The starting design is a nanobody modelled against RelE, an addiction module toxin from an unclassified member of the Planctomycetota. It sits on the target's β-strands and an adjoining loop, making contact through all three CDRs and a little framework.

Target: MRVIGRPLLESFWKKHPQARNPLVRWVDIVEGAAWGSFADIRRTFRSADLYPVGGMRYVVFNIGGSKFRLTATIQYARRDIQGTVVISQIETHPEYDKH

Starting nanobody: QVQLVESGGGLVQAGGSLRLSCAASGSTSSAFVMGWYRQAPGKQREVVATSNIALNTYYADSVKGRFTISRDNDKNTVDLQMNNLKPEDTADYYCRADYFGRSGKLEGYWGQGTQVTVSS

The predicted pose of the binder on its target:
């Protein structure tokens, strides 16, 4: 898959240095993948979730265990067309899971 | 609590233009998705246009090329420029914003709506 939005990741880990190694690993895995469907994404990342909202289908990835959330849209790979992952957001998970 | 305030609706002749505005308040974070939905009498509410926090956009086929969504992340606003309006665009228009909540799930909030009437 081609990854679009790397500057977002770089800006994020400048503020959150603990995100850099998990995000670099995530990018390496994604660039080596050829995802034809969300099922292929789930085979690569078991914790990935699908959110159909606002006429679009967002995929959410857990990065560094449960510390960071990456949200993207996916143009799936086909025959001779490389798939594309467009990063929409990278953020810290809410720390209020017990509120 | 998140509150959404719509404005800009009204009566317009076919071929005319309107601009809808929506401002979100009551959250310290920006909405992940903001957009416009519409509901005509006796019909289900349908998506018109949305913009995510990265400013990627979605348009329903029925409005593509006529409507333009714009979003300001700093002001938490989303506007819909509606051009070349048709009688079939007559509906109540609702702003919606989707936020990631404390549970990590998306939570949606609706505005009260603004009426758009397009006369032939």
């Amino acid at each position: 898959m081609r990854v679009i939005g790397r500057p977002l990741l770089e800006s994020f880990w400048k503020k959150h240095p603990q995100a850099r190694n998990p995000l670099v690993r995530w990018v390496d895995i994604v660039e080596g993948a050829a995802w034809g469907s969300f099922a292929d994404i789930r085979r690569t990342f078991r914790s990935a979730d699908l959110y159909p909202v606002g006429g679009m289908r967002y995929v959410v990835f857990n990065i560094g265990g449960s510390k960071f959330r990456l949200t993207a849209t996916i143009q799936y790979a086909r025959r001779d067309i490389q798939g594309t992952v467009v990063i929409s957001q990278i953020e810290t998970h809410p720390e209020y899971d017990k509120h | 609590q998140v509150q959404l305030v719509e404005s800009g609706g009204g009566l317009v002749q076919a071929g005319g233009s309107l601009r809808l505005s929506c401002a979100a308040s009551g959250s310290t974070s920006s909405a992940f998705v903001m957009g416009w939905y519409r509901q005509a009498p006796g019909k289900q509410r349908e998506v018109v246009a949305t913009s995510n926090i990265a400013l990627n956009t979605y348009y329903a086929d029925s409005v593509k090329g006529r409507f333009t969504i714009s979003r300001d992340n700093d002001k938490n606003t989303v506007d819909l420029q509606m051009n070349n309006l048709k009688p079939e665009d007559t509906a109540d228009y609702y702003c919606r914003a989707d936020y990631f909540g404390r549970s990590g799930k998306l939570e949606g909030y609706w505005g009260q709506g603004t009426q758009v009437t397009v006369s032939s």

Residues are numbered sequentially along each chain, not by an antibody scheme. Every structure and binding effect described here, however plausible, is computed rather than measured.

The first design puts arginine in place of the binder's Val33, a CDR1 residue resting against the target's Tyr58. The calculation strongly disfavors it. No reliable pose emerges, so there are no new contacts to read, but a long, charged side chain probably fits poorly where a small hydrophobic one sat.

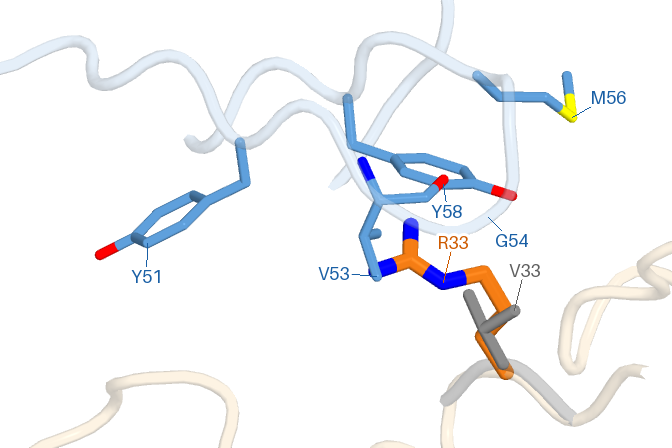
Arginine in place of Val33, laid onto the earlier pose near the target's Val53 and Tyr58, with the old side chain gray, the new one orange and target residues blue. The close-ups each come from a single predicted structure, whose polar contacts are dashed; a bond that most other predictions lack is treated as absent in the text.

Next comes isoleucine in place of Phe32, whose CDR1 ring spans the target's Tyr58, Thr71, Ser88 and Gln89. This design is predicted to bind more weakly. Isoleucine reaches only Thr71 and Gln89, although the binder's Val33 gains contact with the target's Val53. The smaller, branched side chain apparently cannot cover the same surface.

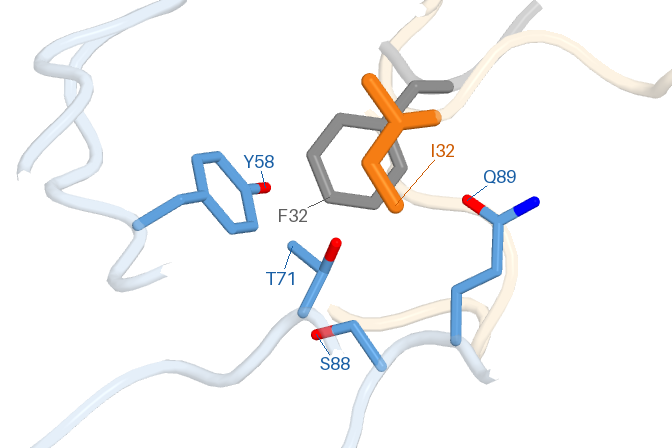
Isoleucine in place of Phe32, with the target's Tyr58, Thr71, Ser88 and Gln89.

In CDR2, Asn56 only grazes the target's Val86 and Ser88. Isoleucine in its place is expected to enhance affinity, and this design becomes the current lead. The new side chain lies against the target's Met56, suggesting that hydrophobic packing serves better here than an underused amide.

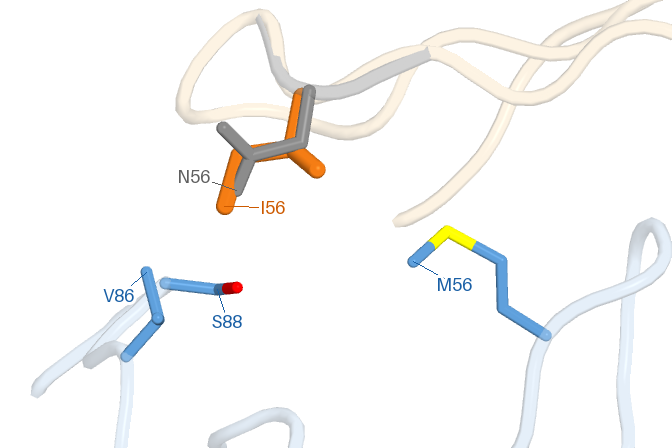
Isoleucine in place of Asn56, with the target's Met56, Val86 and Ser88.

Aspartate is then tried in place of Asn52, a CDR2 residue that hydrogen-bonds to the target's Tyr58 and Ser88 and leans on that tyrosine. The swap is computed to be favorable and joins Ile56 in the current lead. The same contacts persist, and a carboxylate may simply accept hydrogen bonds from the two hydroxyls more strongly. The gain comes even though the binder's Ile56 leaves the target's Met56 and the binder's Arg102 approaches the target's like-charged Lys98.

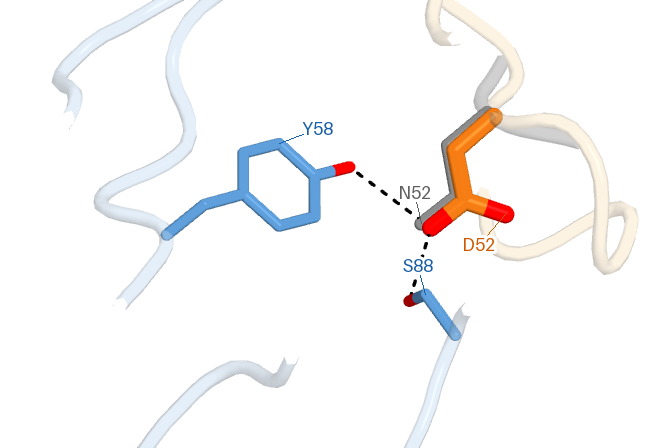
Aspartate in place of Asn52, with the target's Tyr58 and Ser88.

In CDR3, tyrosine goes in place of Phe100, which lies against the target's Val60 and Arg69. The calculation disfavors this design. Tyrosine keeps Arg69 and hydrogen-bonds to the target's Thr71, but loses Val60. The backbone of the binder's Gly104 also bonds to Arg69, and the like-charge pairing disappears. The lost hydrophobic contact may outweigh these polar gains.

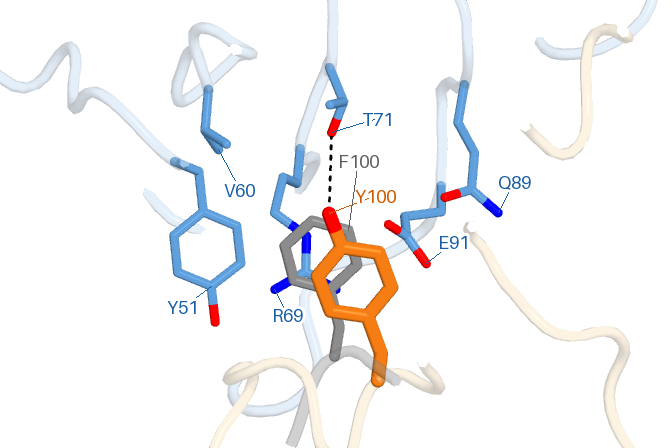
Tyrosine in place of Phe100, with the target's Val60, Arg69 and Thr71.

The binder's own Tyr58, in CDR2, covers the target's Gly55 and Met56. With isoleucine in its place, the design is predicted to bind more weakly. Both neighbors stay in touch, so the contacts do not explain the decline, though a flat ring may lie better over a glycine-containing loop.

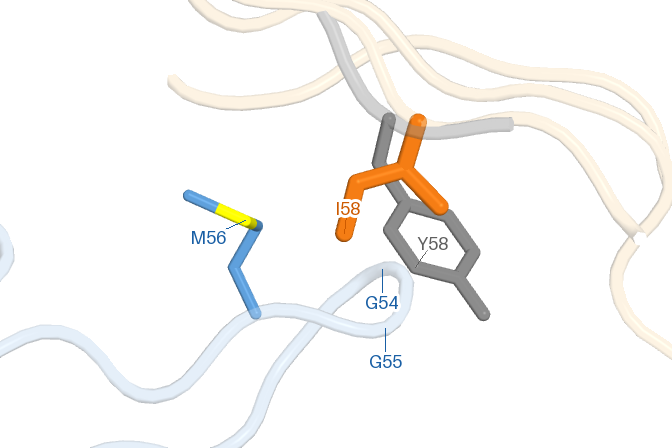
Isoleucine in place of the binder's Tyr58, with the target's Gly54, Gly55 and Met56.

Another design has lysine in place of Asp52, the partner of the target's Tyr58 and Ser88 hydroxyls. It is expected to reduce affinity sharply. The pose shifts, and lysine lies along the target's Tyr58 and Thr71, bonding to Gln89 instead. Despite some new contacts elsewhere, the binder's Phe32 and Ala54 both leave Ser88. A long hydrogen-bond donor seems a poor substitute for a short acceptor.

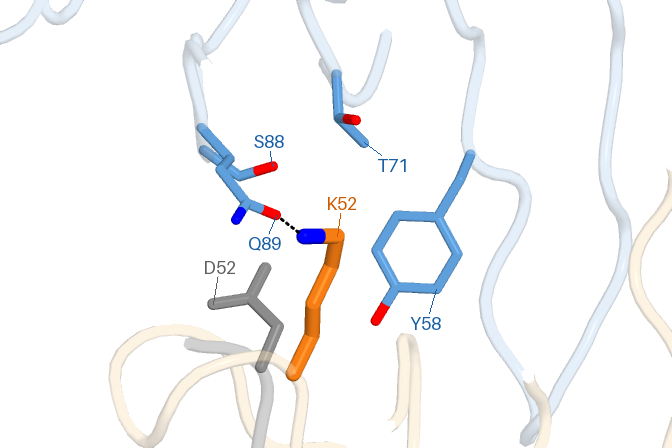
Lysine in place of Asp52, with the target's Tyr58, Thr71, Ser88 and Gln89.

Tryptophan in place of Phe100 again changes the ring that meets the target's Val60 and Arg69. This swap is predicted to be helpful, and the current lead now carries Ile56, Asp52 and Trp100. The indole keeps both contacts, extends to the target's Tyr51 and hydrogen-bonds to Gln89. The Gly104 backbone bond appears and the like-charge pairing goes, but tyrosine brought those changes too. The likelier advantage is a broader ring that adds a polar contact without surrendering Val60.

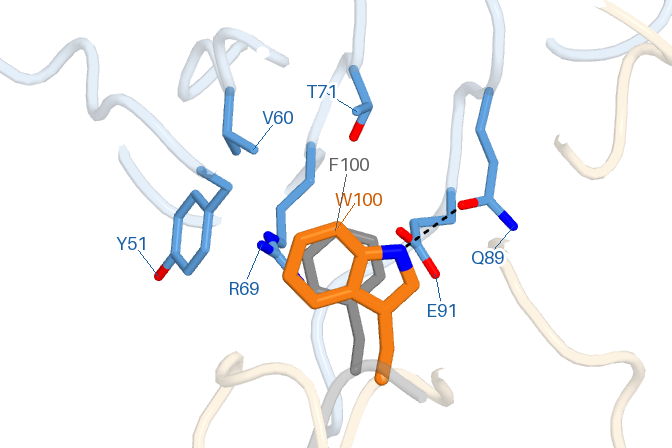
Tryptophan in place of Phe100, with the target's Tyr51, Val60, Arg69 and Gln89.

Back in CDR2, phenylalanine goes in place of Ile53, which rests on the target's Gln89. The result is computed to be highly unfavorable. The ring merely brushes Ser88 and Gln89, and a new bond from the binder's Trp100 to the target's Glu91 does not compensate. Isoleucine's shape presumably fits this spot better.

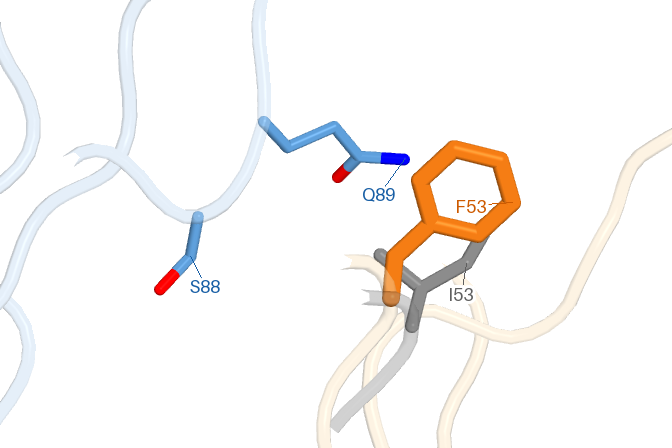
Phenylalanine in place of Ile53, with the target's Ser88 and Gln89.

Tyrosine in place of Phe32 adds a hydroxyl to the ring seated among the target's Tyr58, Thr71, Ser88 and Gln89. The design is predicted to bind much more weakly. All four neighbors remain, with Ser88 now a hydrogen-bond partner, so the contacts alone do not account for the loss. Burying the hydroxyl may cost more than its bond returns.

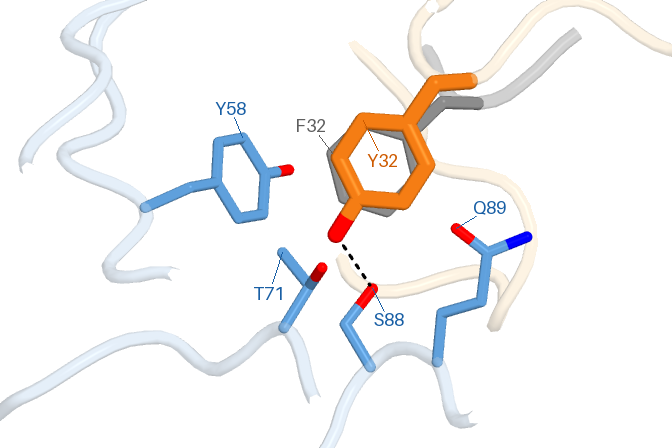
Tyrosine in place of Phe32, with the target's Tyr58, Thr71, Ser88 and Gln89.

Glycine in place of Trp100 removes the side chain that engages the target's Tyr51, Val60, Arg69 and Gln89. The calculation heavily disfavors it. This position retains only a backbone bond to Tyr51, and the binder's Gly104 loses its bond to Arg69. The binder's Phe32 picks up the target's Tyr51 and Val53, apparently too little to make up for the indole.

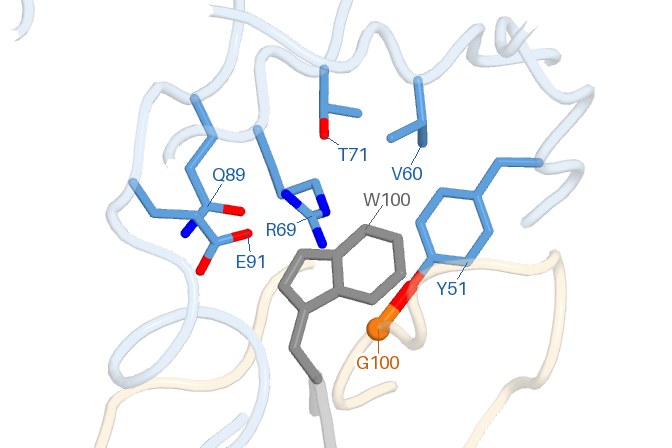
Glycine in place of Trp100, with the target's Tyr51, Val60, Arg69 and Gln89.

Threonine in place of Trp100 offers the same target patch a small polar side chain. It is expected to reduce affinity greatly. Threonine only skims the target's Tyr51, Arg69, Gln89 and Glu91, and is probably too short to fill the space.

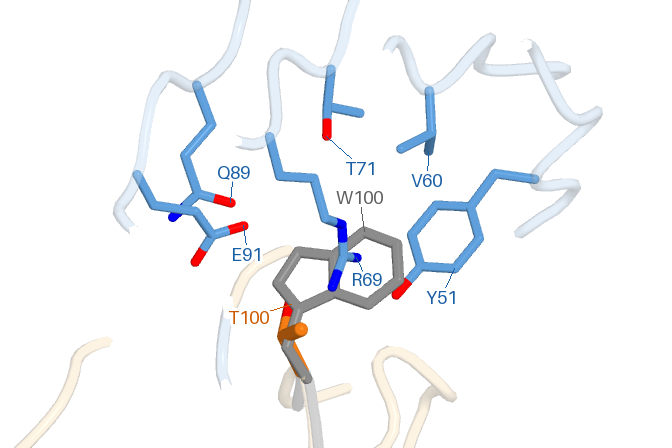
Threonine in place of Trp100, with the target's Tyr51, Arg69, Gln89 and Glu91.

Leucine in place of Trp100 presents that patch with an aliphatic group. This swap is predicted to be very harmful. Leucine makes only glancing contact with the target's Arg69, Thr71, Gln89 and Glu91, and the Gly104 bond to Arg69 is lost. Hydrophobicity alone seems insufficient without an aromatic ring's breadth.

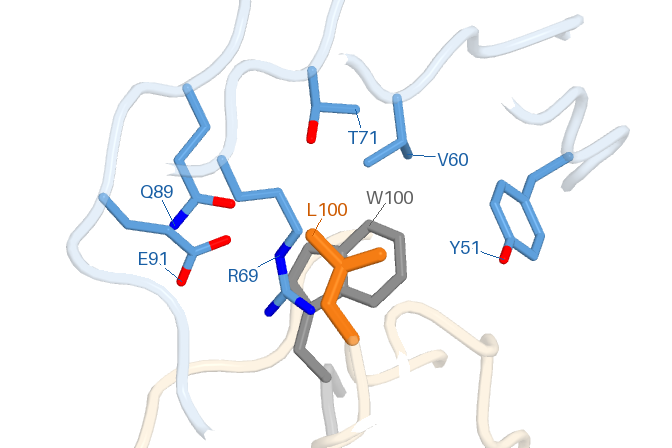
Leucine in place of Trp100, with the target's Arg69, Thr71, Gln89 and Glu91.

Further along CDR3, arginine goes in place of Gly104, whose backbone bonds to the target's Tyr51 and Arg69. The swap is predicted to be harmless but no real gain, so the current lead keeps glycine. The Tyr51 bond survives, while the new residue rests against Arg69 instead of bonding to it, and the binder's Trp100 loses that neighbor. These changes may roughly cancel.

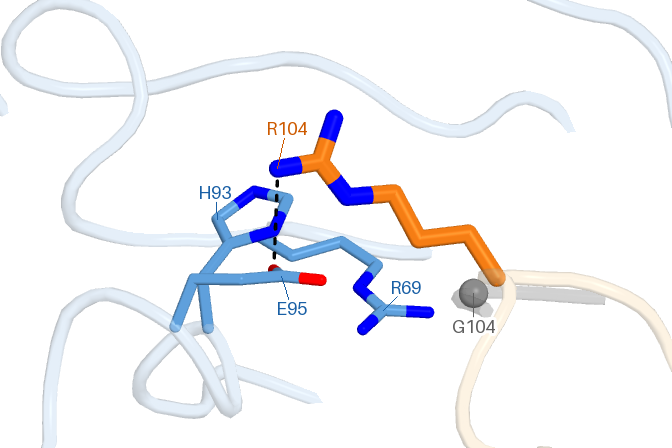
Arginine in place of Gly104, with the target's Arg69, His93 and Glu95.

Leucine in place of Asp52 puts a nonpolar group of similar shape where the carboxylate bonds to the target's Tyr58 and Ser88. The design is computed to be strongly unfavorable. Both bonds vanish and the pose shifts, leaving leucine against the target's Tyr58 and Gln89. The binder's Ile53 and Ala54 gain backbone bonds to Gln89, but its Phe32 loses most of its seat. As with lysine, the result suggests that the original hydrogen bonds hold the binder in register.

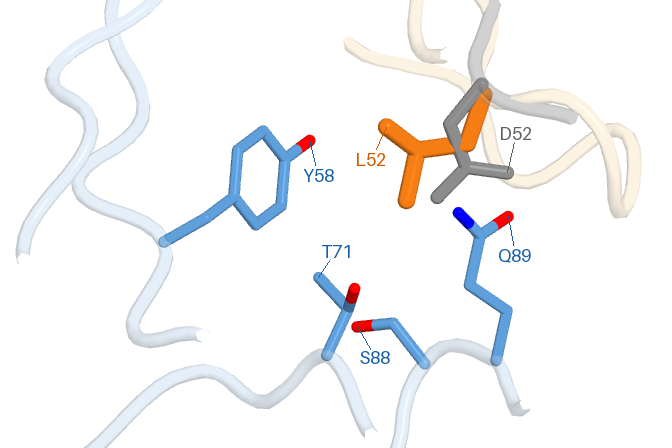
Leucine in place of Asp52, with the old binder laid onto the new pose beside the target's Tyr58, Thr71, Ser88 and Gln89.

Tyrosine is tried in place of Ala54, a CDR2 residue tucked against the target's Ser88. This design is predicted to bind far more weakly. Tyrosine touches Ser88 and bonds to its backbone, but the binder's Asp52 loses its own bond to that serine, while Phe32 and Ile53 both part from the target's Gln89. The extra bulk probably pushes these neighbors out of position.

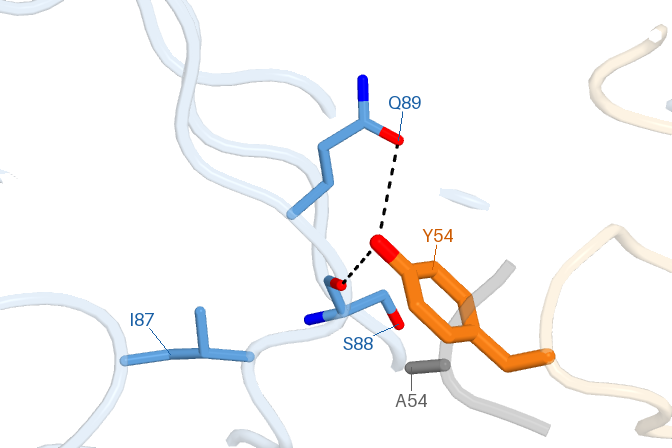
Tyrosine in place of Ala54, with the target's Ile87, Ser88 and Gln89.

The best design overall carries Asp52, Ile56 and Trp100, and is predicted to bind much more tightly than the start. In its confidently modelled interface, Ile56 rests against the target's Val86.

Final nanobody: QVQLVESGGGLVQAGGSLRLSCAASGSTSSAFVMGWYRQAPGKQREVVATSDIALITYYADSVKGRFTISRDNDKNTVDLQMNNLKPEDTADYYCRADYWGRSGKLEGYWGQGTQVTVSS

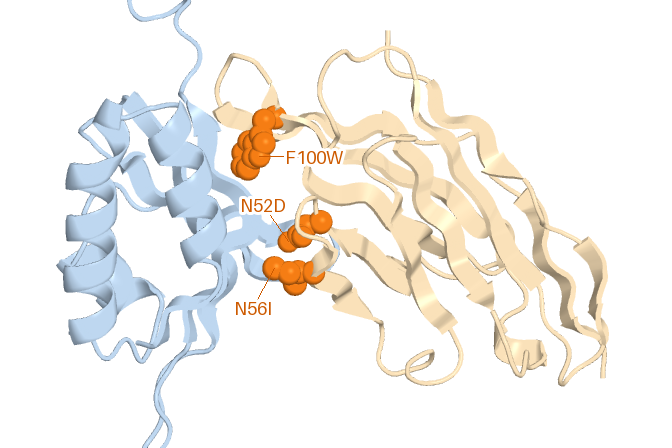
The final complex, with the target pale blue, the binder pale orange and the side chains that differ from the start as orange spheres.

Against this target, the predictions favor two aromatic anchors and a short hydrogen-bond acceptor. Binder position 100 does best with tryptophan, spanning the target's Tyr51, Val60 and Arg69 and bonding to Gln89. Position 32 does best with phenylalanine, across the target's Tyr58, Thr71, Ser88 and Gln89, and position 52 with aspartate, facing the Tyr58 and Ser88 hydroxyls. Around these, the binder is best served by valine at 33, isoleucine at 53 and 56, alanine at 54 and tyrosine at 58, while 104 tolerates arginine.

The calculations argue against nonaromatic side chains or tyrosine at 32 and 100, lysine or leucine at 52, arginine at 33, and bulky rings at 53 and 54. In these models, a new hydrogen bond tends to pay only when the surrounding packing survives.